The target is a protein from Rhodobacterales annotated as Integron, possibly a single domain of it.

Target sequence: MKNLLISATVATLCCSALAAQTSVEQSKSIPIMLLPDTDHGTCSIGLQVNQGGAELRSGPGTQFPVIAILEAGHVVSGCNEQDGWDGVIDGQDETCSIGISVATPRPYIGPCDSGWIDQNSLTSIYG

Starting binder sequence: DFFDFEELFYRMYKNLPPEMYREMFRNMRRNYPYLKRRVREEARGSKDKPYYYKLFRKKALKIMRYDYRRYKRKLQQ

Co-folded model of the target and the binder:
Amino acid sequence: MKNLLISATVATLCCSALAAQTSVEQSKSIPIMLLPDTDHGTCSIGLQVNQGGAELRSGPGTQFPVIAILEAGHVVSGCNEQDGWDGVIDGQDETCSIGISVATPRPYIGPCDSGWIDQNSLTSIYG
Amino acid sequence: DFFDFEELFYRMYKNLPPEMYREMFRNMRRNYPYLKRRVREEARGSKDKPYYYKLFRKKALKIMRYDYRRYKRKLQQ
């Protein structure tokens, strides 16, 4: 079984390659972008977390790591949409430094948590 | 107010399947009190009621377009 140990070594190399290629290696954050919506600020869509709660992820897909869990009934501000995911800010208005016009698109660098939630976990409640 | 929503919604999405129309319309009825509150807050210091109504209509359309895109995506899955 020495050759099978070499095969096990190959499997170990596959596991090592898998570990090197895990989402952690590619765990890029896809920033929430503040857009020049000059009419009454940015991030105006109110989204409520459905029954069962929601995972807040670092990007718009299940390949992105979960960075927080939000409880059912929690309300977030919708800023972006991508591939069935909403880019959101966990908070509202001046408390999160949103609701203010921006002249050009820029990433959100405010005091509130931000991330991406599967649209199936959210219900719109205001705009 | 509510009649204005229904008429606007119908004109924009008149070719929707009946179940899609009912779901989106139900969502708009649920959102109505929230929309009223948000517009009142953002229109504070406003000069006139035509501005209030225009702002309200703008926000309602934003929600309707969002719900439409979401529903269309579900149909493709």

All structures and effects described here come from computation and not from experiment.

If R38A is engineered into the starting binder, the target is predicted to find it a looser partner. R38, on binder helix 2, forms a salt bridge with target D93 and rests against target Y126. Alanine keeps the Y126 contact but has no charge, so the lost bridge probably explains the decline. The starting design remains the reference, the best design so far and the basis for the next mutant.

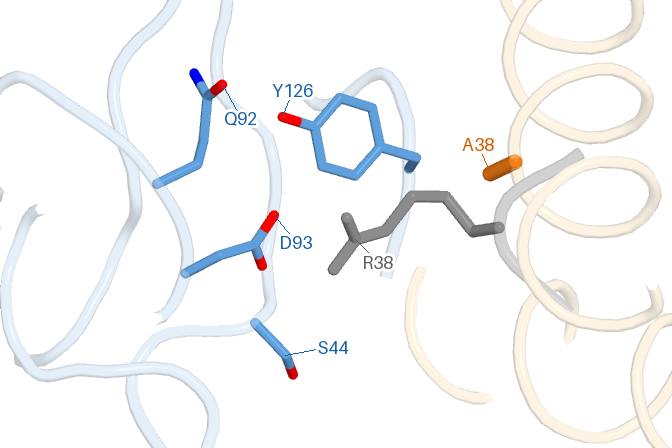
R38A near target D93 and Y126, with the old side chain in gray, the new one in orange and target residues in blue. Here and below, any dashes link polar atoms that lie close in one sampled model; only those that persist from model to model count as bonds in the text.

With K58A/R69K, predicted binding deteriorates sharply, and the binder can no longer be placed reliably. On helix 3 of the reference, K58 lies against target D39 and R69 pairs with target E81. Alanine removes a positive charge beside an acidic loop, while lysine keeps the charge at 69 but has less reach than arginine. Either could be responsible, and neither is kept.

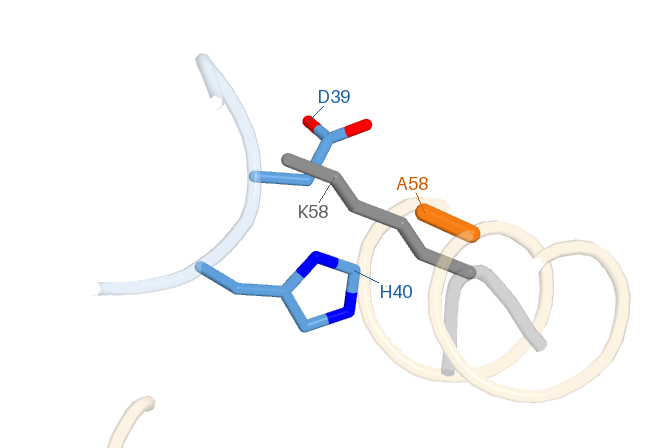
K58A beside target D39 and H40.

The next mutant is Y34N/E41K/K59R; binding holds steady, per the model. On helix 2, Y34 covers target I125 and Y126, whereas asparagine only grazes I125. Position 41 makes no lasting contact with either side chain. R59 preserves the lysine's hydrogen bond to the backbone of target G127 and adds one to target S44. A loss at 34 may offset a gain at 59, and the reference is retained.

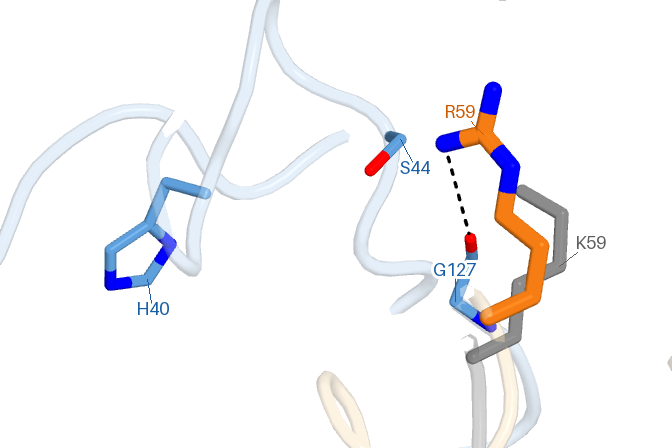
K59R with target H40, S44 and G127.

Introducing R70Y greatly decreases predicted affinity and leaves the binding mode uncertain. R70, on helix 3, hydrogen-bonds to the backbone of target Q119 and L122. Arginine can donate to several carbonyl oxygens at once, an arrangement that a rigid ring with a single hydroxyl is unlikely to reproduce. The arginine stays.

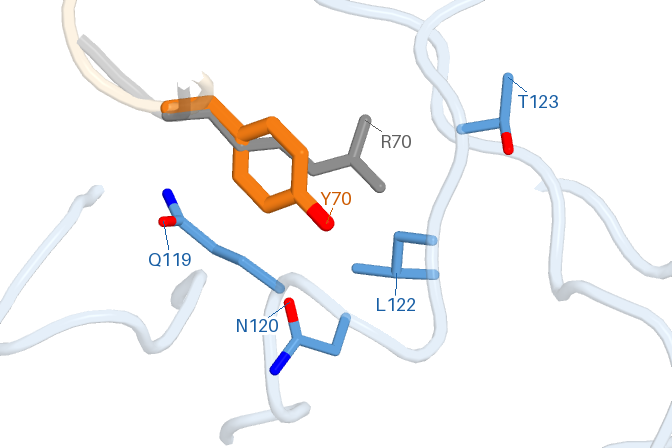
R70Y laid onto the earlier design's pose, near target Q119, N120, L122 and T123.

Against the reference, F3P/K59R/I63Q is predicted to give a poorer binder, with no dependable placement. Glutamine puts a polar group where I63, on helix 3, meets target Y126 and G127. F3 has no stable target contact, although proline could disturb the start of helix 1. K59R was tolerated in an earlier combination, but the cause here is unresolved and the set is dropped.

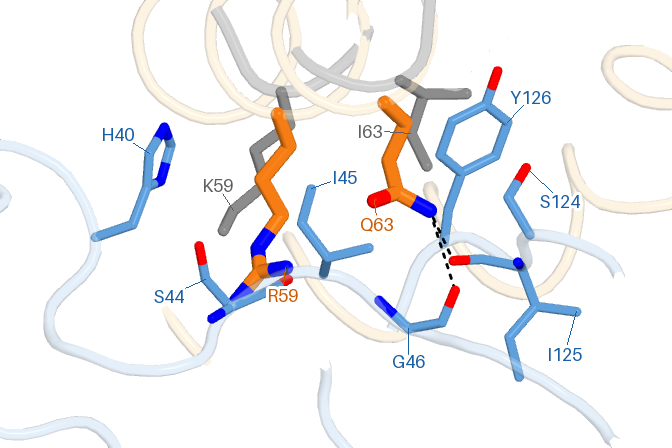
I63Q and K59R among target S44, I45, G46, S124 and Y126.

M28A/R30K/I63Q is a predicted gain for binding. Q63 still touches target Y126, reaches target I45, and hydrogen-bonds to target S124 and the backbone of G46. Binder Y66 also picks up I45, while binder K59 loses its bond to target G127. On helix 2, position 28 remains out of contact and 30 gives up a faint touch on target T123 and S124. The glutamine's new bonds plausibly help, though its effect is not isolated, and it now looks a less likely cause of the preceding decline. This mutant becomes the reference.

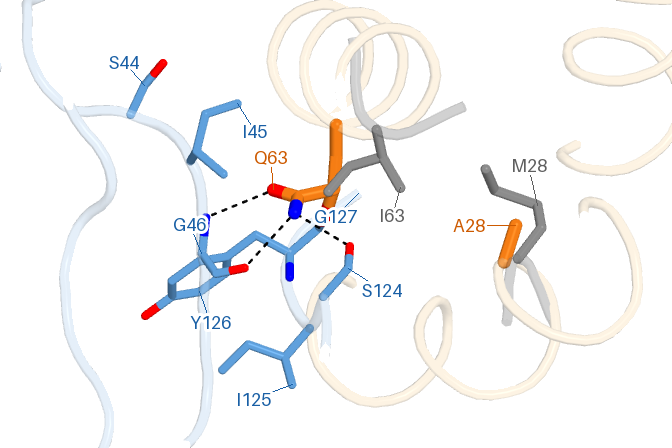
I63Q and M28A, with target I45, G46, S124 and Y126.

If L35Q/A60H/Q63Y is built into this reference, the target is expected to find it a far looser partner, and the model cannot settle on a complex. L35Q makes a hydrophobic helix 2 contact with target Y126 polar. Q63Y trades the hydrogen-bonding amide for a bulky ring, and A60H enlarges a helix 3 residue with no regular target contact. Crowding or poorer packing around Y126 is possible. All three are discarded.

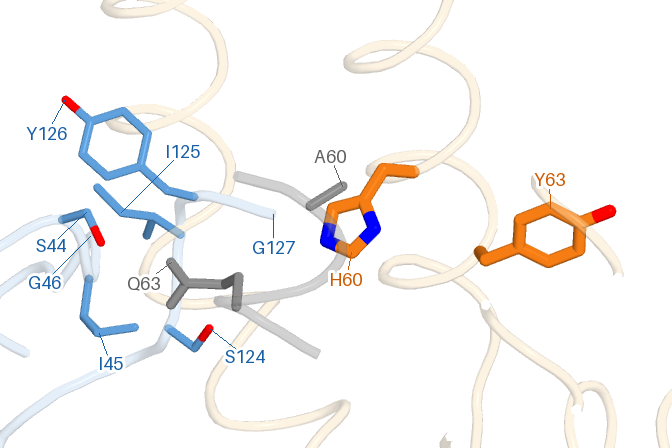
Q63Y and A60H laid onto the earlier design's pose, beside target I45, G46, S124 and Y126.

After R69Q, computed binding deteriorates. The salt bridge from R69 to target E81 disappears, and the shorter, neutral glutamine finds no lasting contact in its place. This single change suggests that the charge pair contributes to the interface, and R69 is retained.

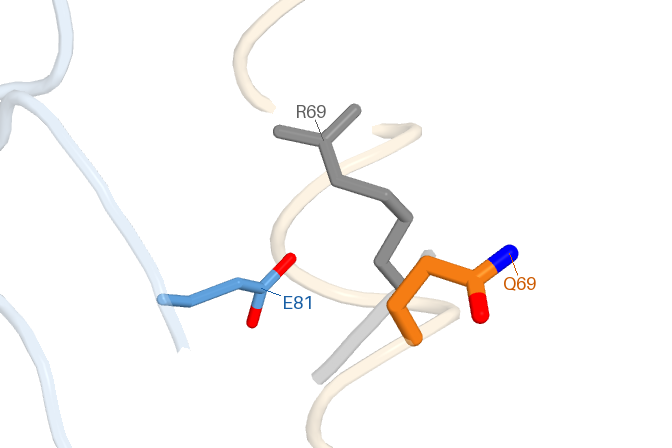
R69Q and target E81.

Next comes K59M/A60P/L61V; binding drops steeply in the model, with no reliable docking. In the reference, K59 only brushes target S44 and G127, and A60 and L61 make no persistent target contact, so lost contacts explain little. Proline in mid-helix lacks a backbone amide hydrogen, and valine is a poor helix former, so distortion of helix 3 is a reasonable inference. The reference stands.

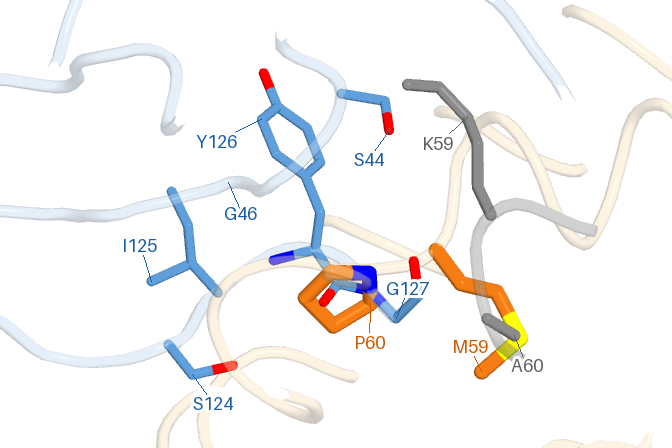
K59M and A60P laid onto the earlier design's pose, near target S44, Y126 and G127.

Introducing L61T/Q63L increases predicted affinity. Leucine gives up the hydrogen bonds of Q63 and its contact with target I45, and instead sits against target S124 and Y126. T61 stays clear of the target. Elsewhere, binder R38 regains its salt bridge with target D93, and binder K59 its bond to the G127 backbone. A small shift in seating may outweigh the lost bonds, so position 63 evidently need not be polar. Both changes are carried forward.

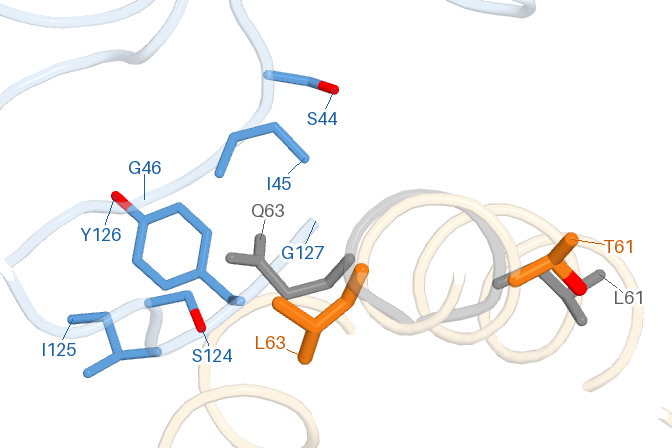
Q63L and L61T, with target I45, S124 and Y126.

Relative to this reference, N31Y/Y34L is predicted to make a much poorer binder, whose position on the target is unresolved. Both helix 2 residues lie against target I125, and N31 also hydrogen-bonds to the backbone of target S124. Tyrosine at 31 may be too large to approach this strand in the same way, while leucine at 34 removes an aromatic face. Neither is adopted.

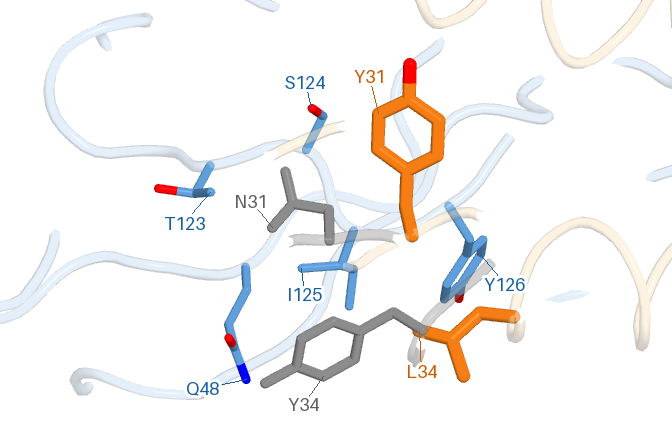
N31Y and Y34L near target S124, I125 and Y126.

N31I/R69N is a large predicted loss for binding, again without a credible complex. Isoleucine has no side-chain group to bond with the backbone of target S124, and asparagine cannot form the salt bridge with target E81. Losing that bridge was already costly in R69Q, so the share due to position 31 is unknown. The reference is unchanged.

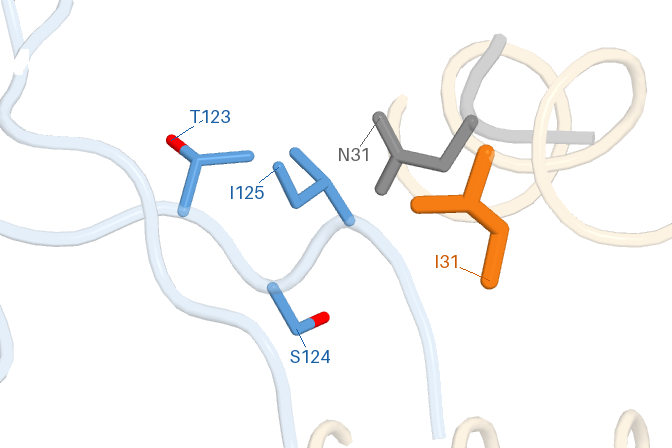
N31I beside target T123, S124 and I125.

If Y34L/L63F/D67N is engineered in, the target is predicted to find the binder a much looser partner, with no well-defined orientation. Y34L alters the contact with target I125, and L63F adds bulk against target S124 and Y126. D67N neutralizes a helix 3 residue that hydrogen-bonds to S124. Both Y34L and a ring at 63 have appeared in earlier steep losses, making each suspect but proving neither. The mutant is set aside.

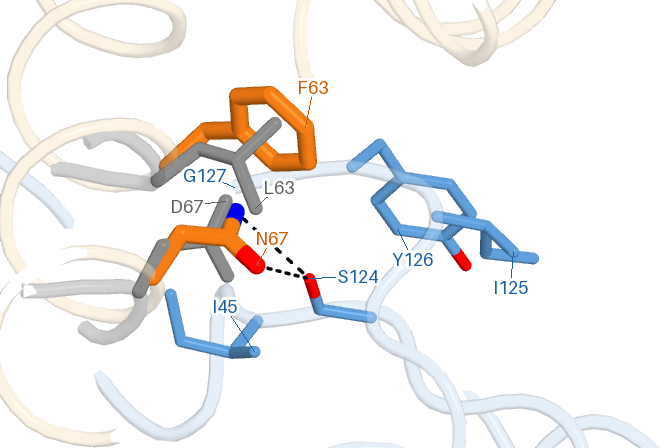
L63F and D67N with target S124, I125 and Y126.

With E41K alone, modelled binding improves. E41, on helix 2, has no sustained target contact, whereas lysine forms a salt bridge with target D93, the partner of binder R38. Binder R70 also gains contact with target Q119. Reversing the charge probably replaces repulsion with attraction. The same change made no contact in Y34N/E41K/K59R, so its benefit may depend on the surrounding residues. It enters the reference.

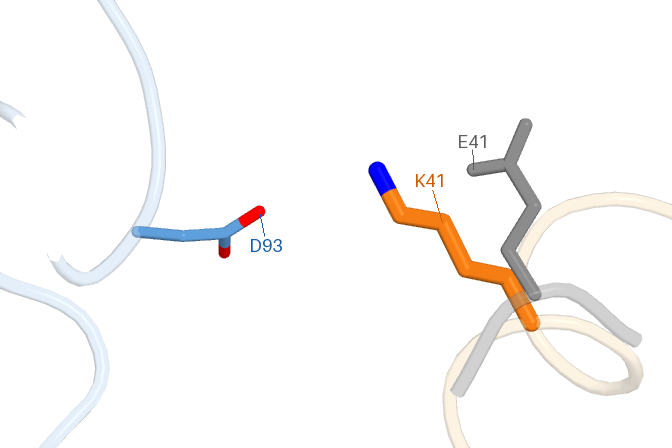
E41K and target D93.

The next mutant is L63Q/D67N; binding rises, per the model. Glutamine returns to 63, still against target Y126 but now hydrogen-bonded to the backbone of target S124. N67 preserves the aspartate's bond to S124, while binder N31 loses its bond to that residue's backbone. Removing a negative charge may suit this acidic target, although the two changes are not separated. D67N thus seems an unlikely cause of the loss in Y34L/L63F/D67N. Both are kept.

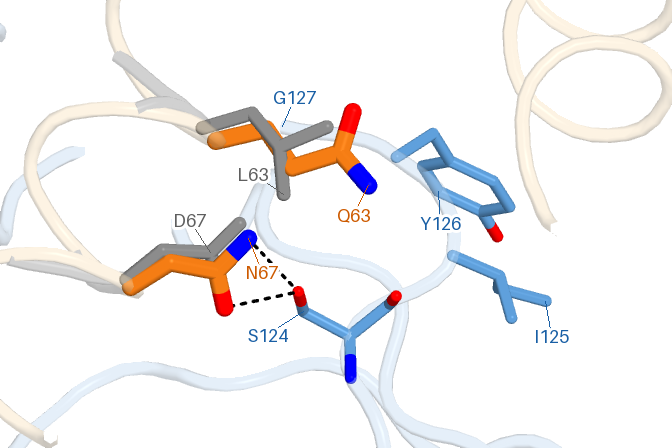
L63Q and D67N beside target S124 and Y126.

Introducing L35W/R70T strongly decreases computed affinity, and no trustworthy complex emerges. L35 rests on target Y126 and shares a main-chain hydrogen bond with target I125, a close approach that tryptophan may obstruct. Threonine is probably too short to replace the bonds from R70 to the backbone of target Q119 and L122. Both changes are rejected.

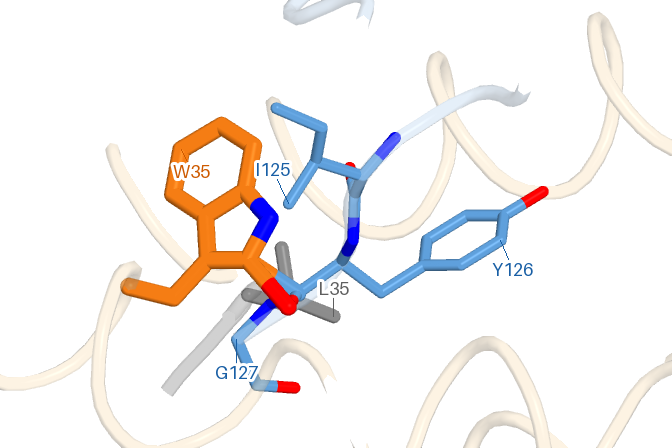
L35W near target I125, Y126 and G127.

Against the reference, N67M/R70L is predicted to yield a far poorer binder that cannot be positioned with any certainty. Hydrophobic side chains replace the hydrogen-bonding groups that hold target S124 and the Q119 and L122 backbone. Leaving those polar atoms without partners may be the cost, consistent with the other replacements of R70. Neither change is kept.

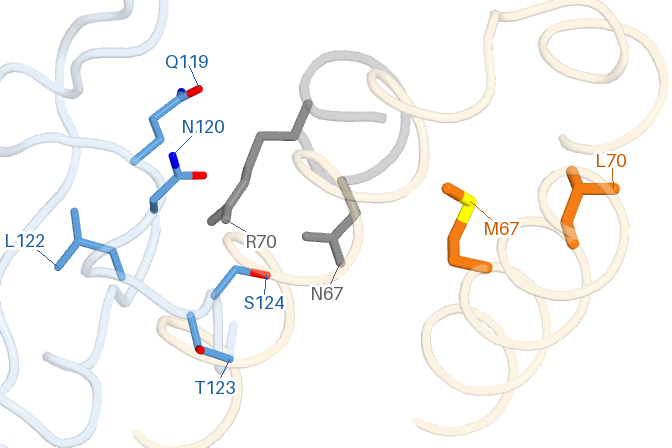
R70L and N67M laid onto the earlier design's pose, near target Q119, L122 and S124.

The best design overall carries M28A/R30K/E41K/L61T/I63Q/D67N. It is predicted to bind far better than the starting design, through a confidently modelled interface.

Final binder sequence: DFFDFEELFYRMYKNLPPEMYREMFRNARKNYPYLKRRVRKEARGSKDKPYYYKLFRKKATKQMRYNYRRYKRKLQQ

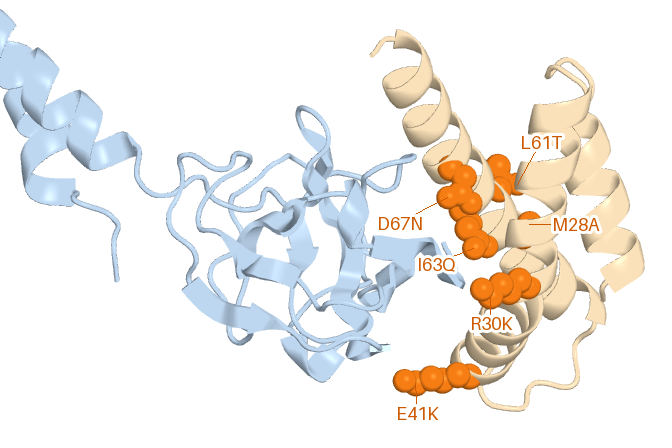
The final complex, with the target in pale blue, the binder in pale orange and side chains that differ from the start as orange spheres.

The predictions favor a binder that grips the target's C-terminal segment, L122 to G127, with two helices. Binder N31, Y34 and L35 cover target I125 and Y126, and binder K59 bonds to the G127 backbone. Position 63 suits a medium-sized side chain, glutamine or leucine, with glutamine at 63 and asparagine at 67 the preferred pair for target S124. R70 supplies hydrogen bonds to the target backbone at Q119 and L122. Binder Y66, never varied, spans target I45 and L47 and bonds to D86.

Around this core, the predictions favor positive charges facing the target's acidic residues. Single changes support R38 and K41 opposite target D93, and R69 opposite target E81. The final model also pairs binder R73 with E81, K58 and K62 with target D37, and R65 with target D39. The model disfavors neutralizing R38 or R69 and replacing R70. On the weaker evidence of combined changes, it also argues against aromatic rings at 31, 35 or 63, leucine at 34, and proline within the helices.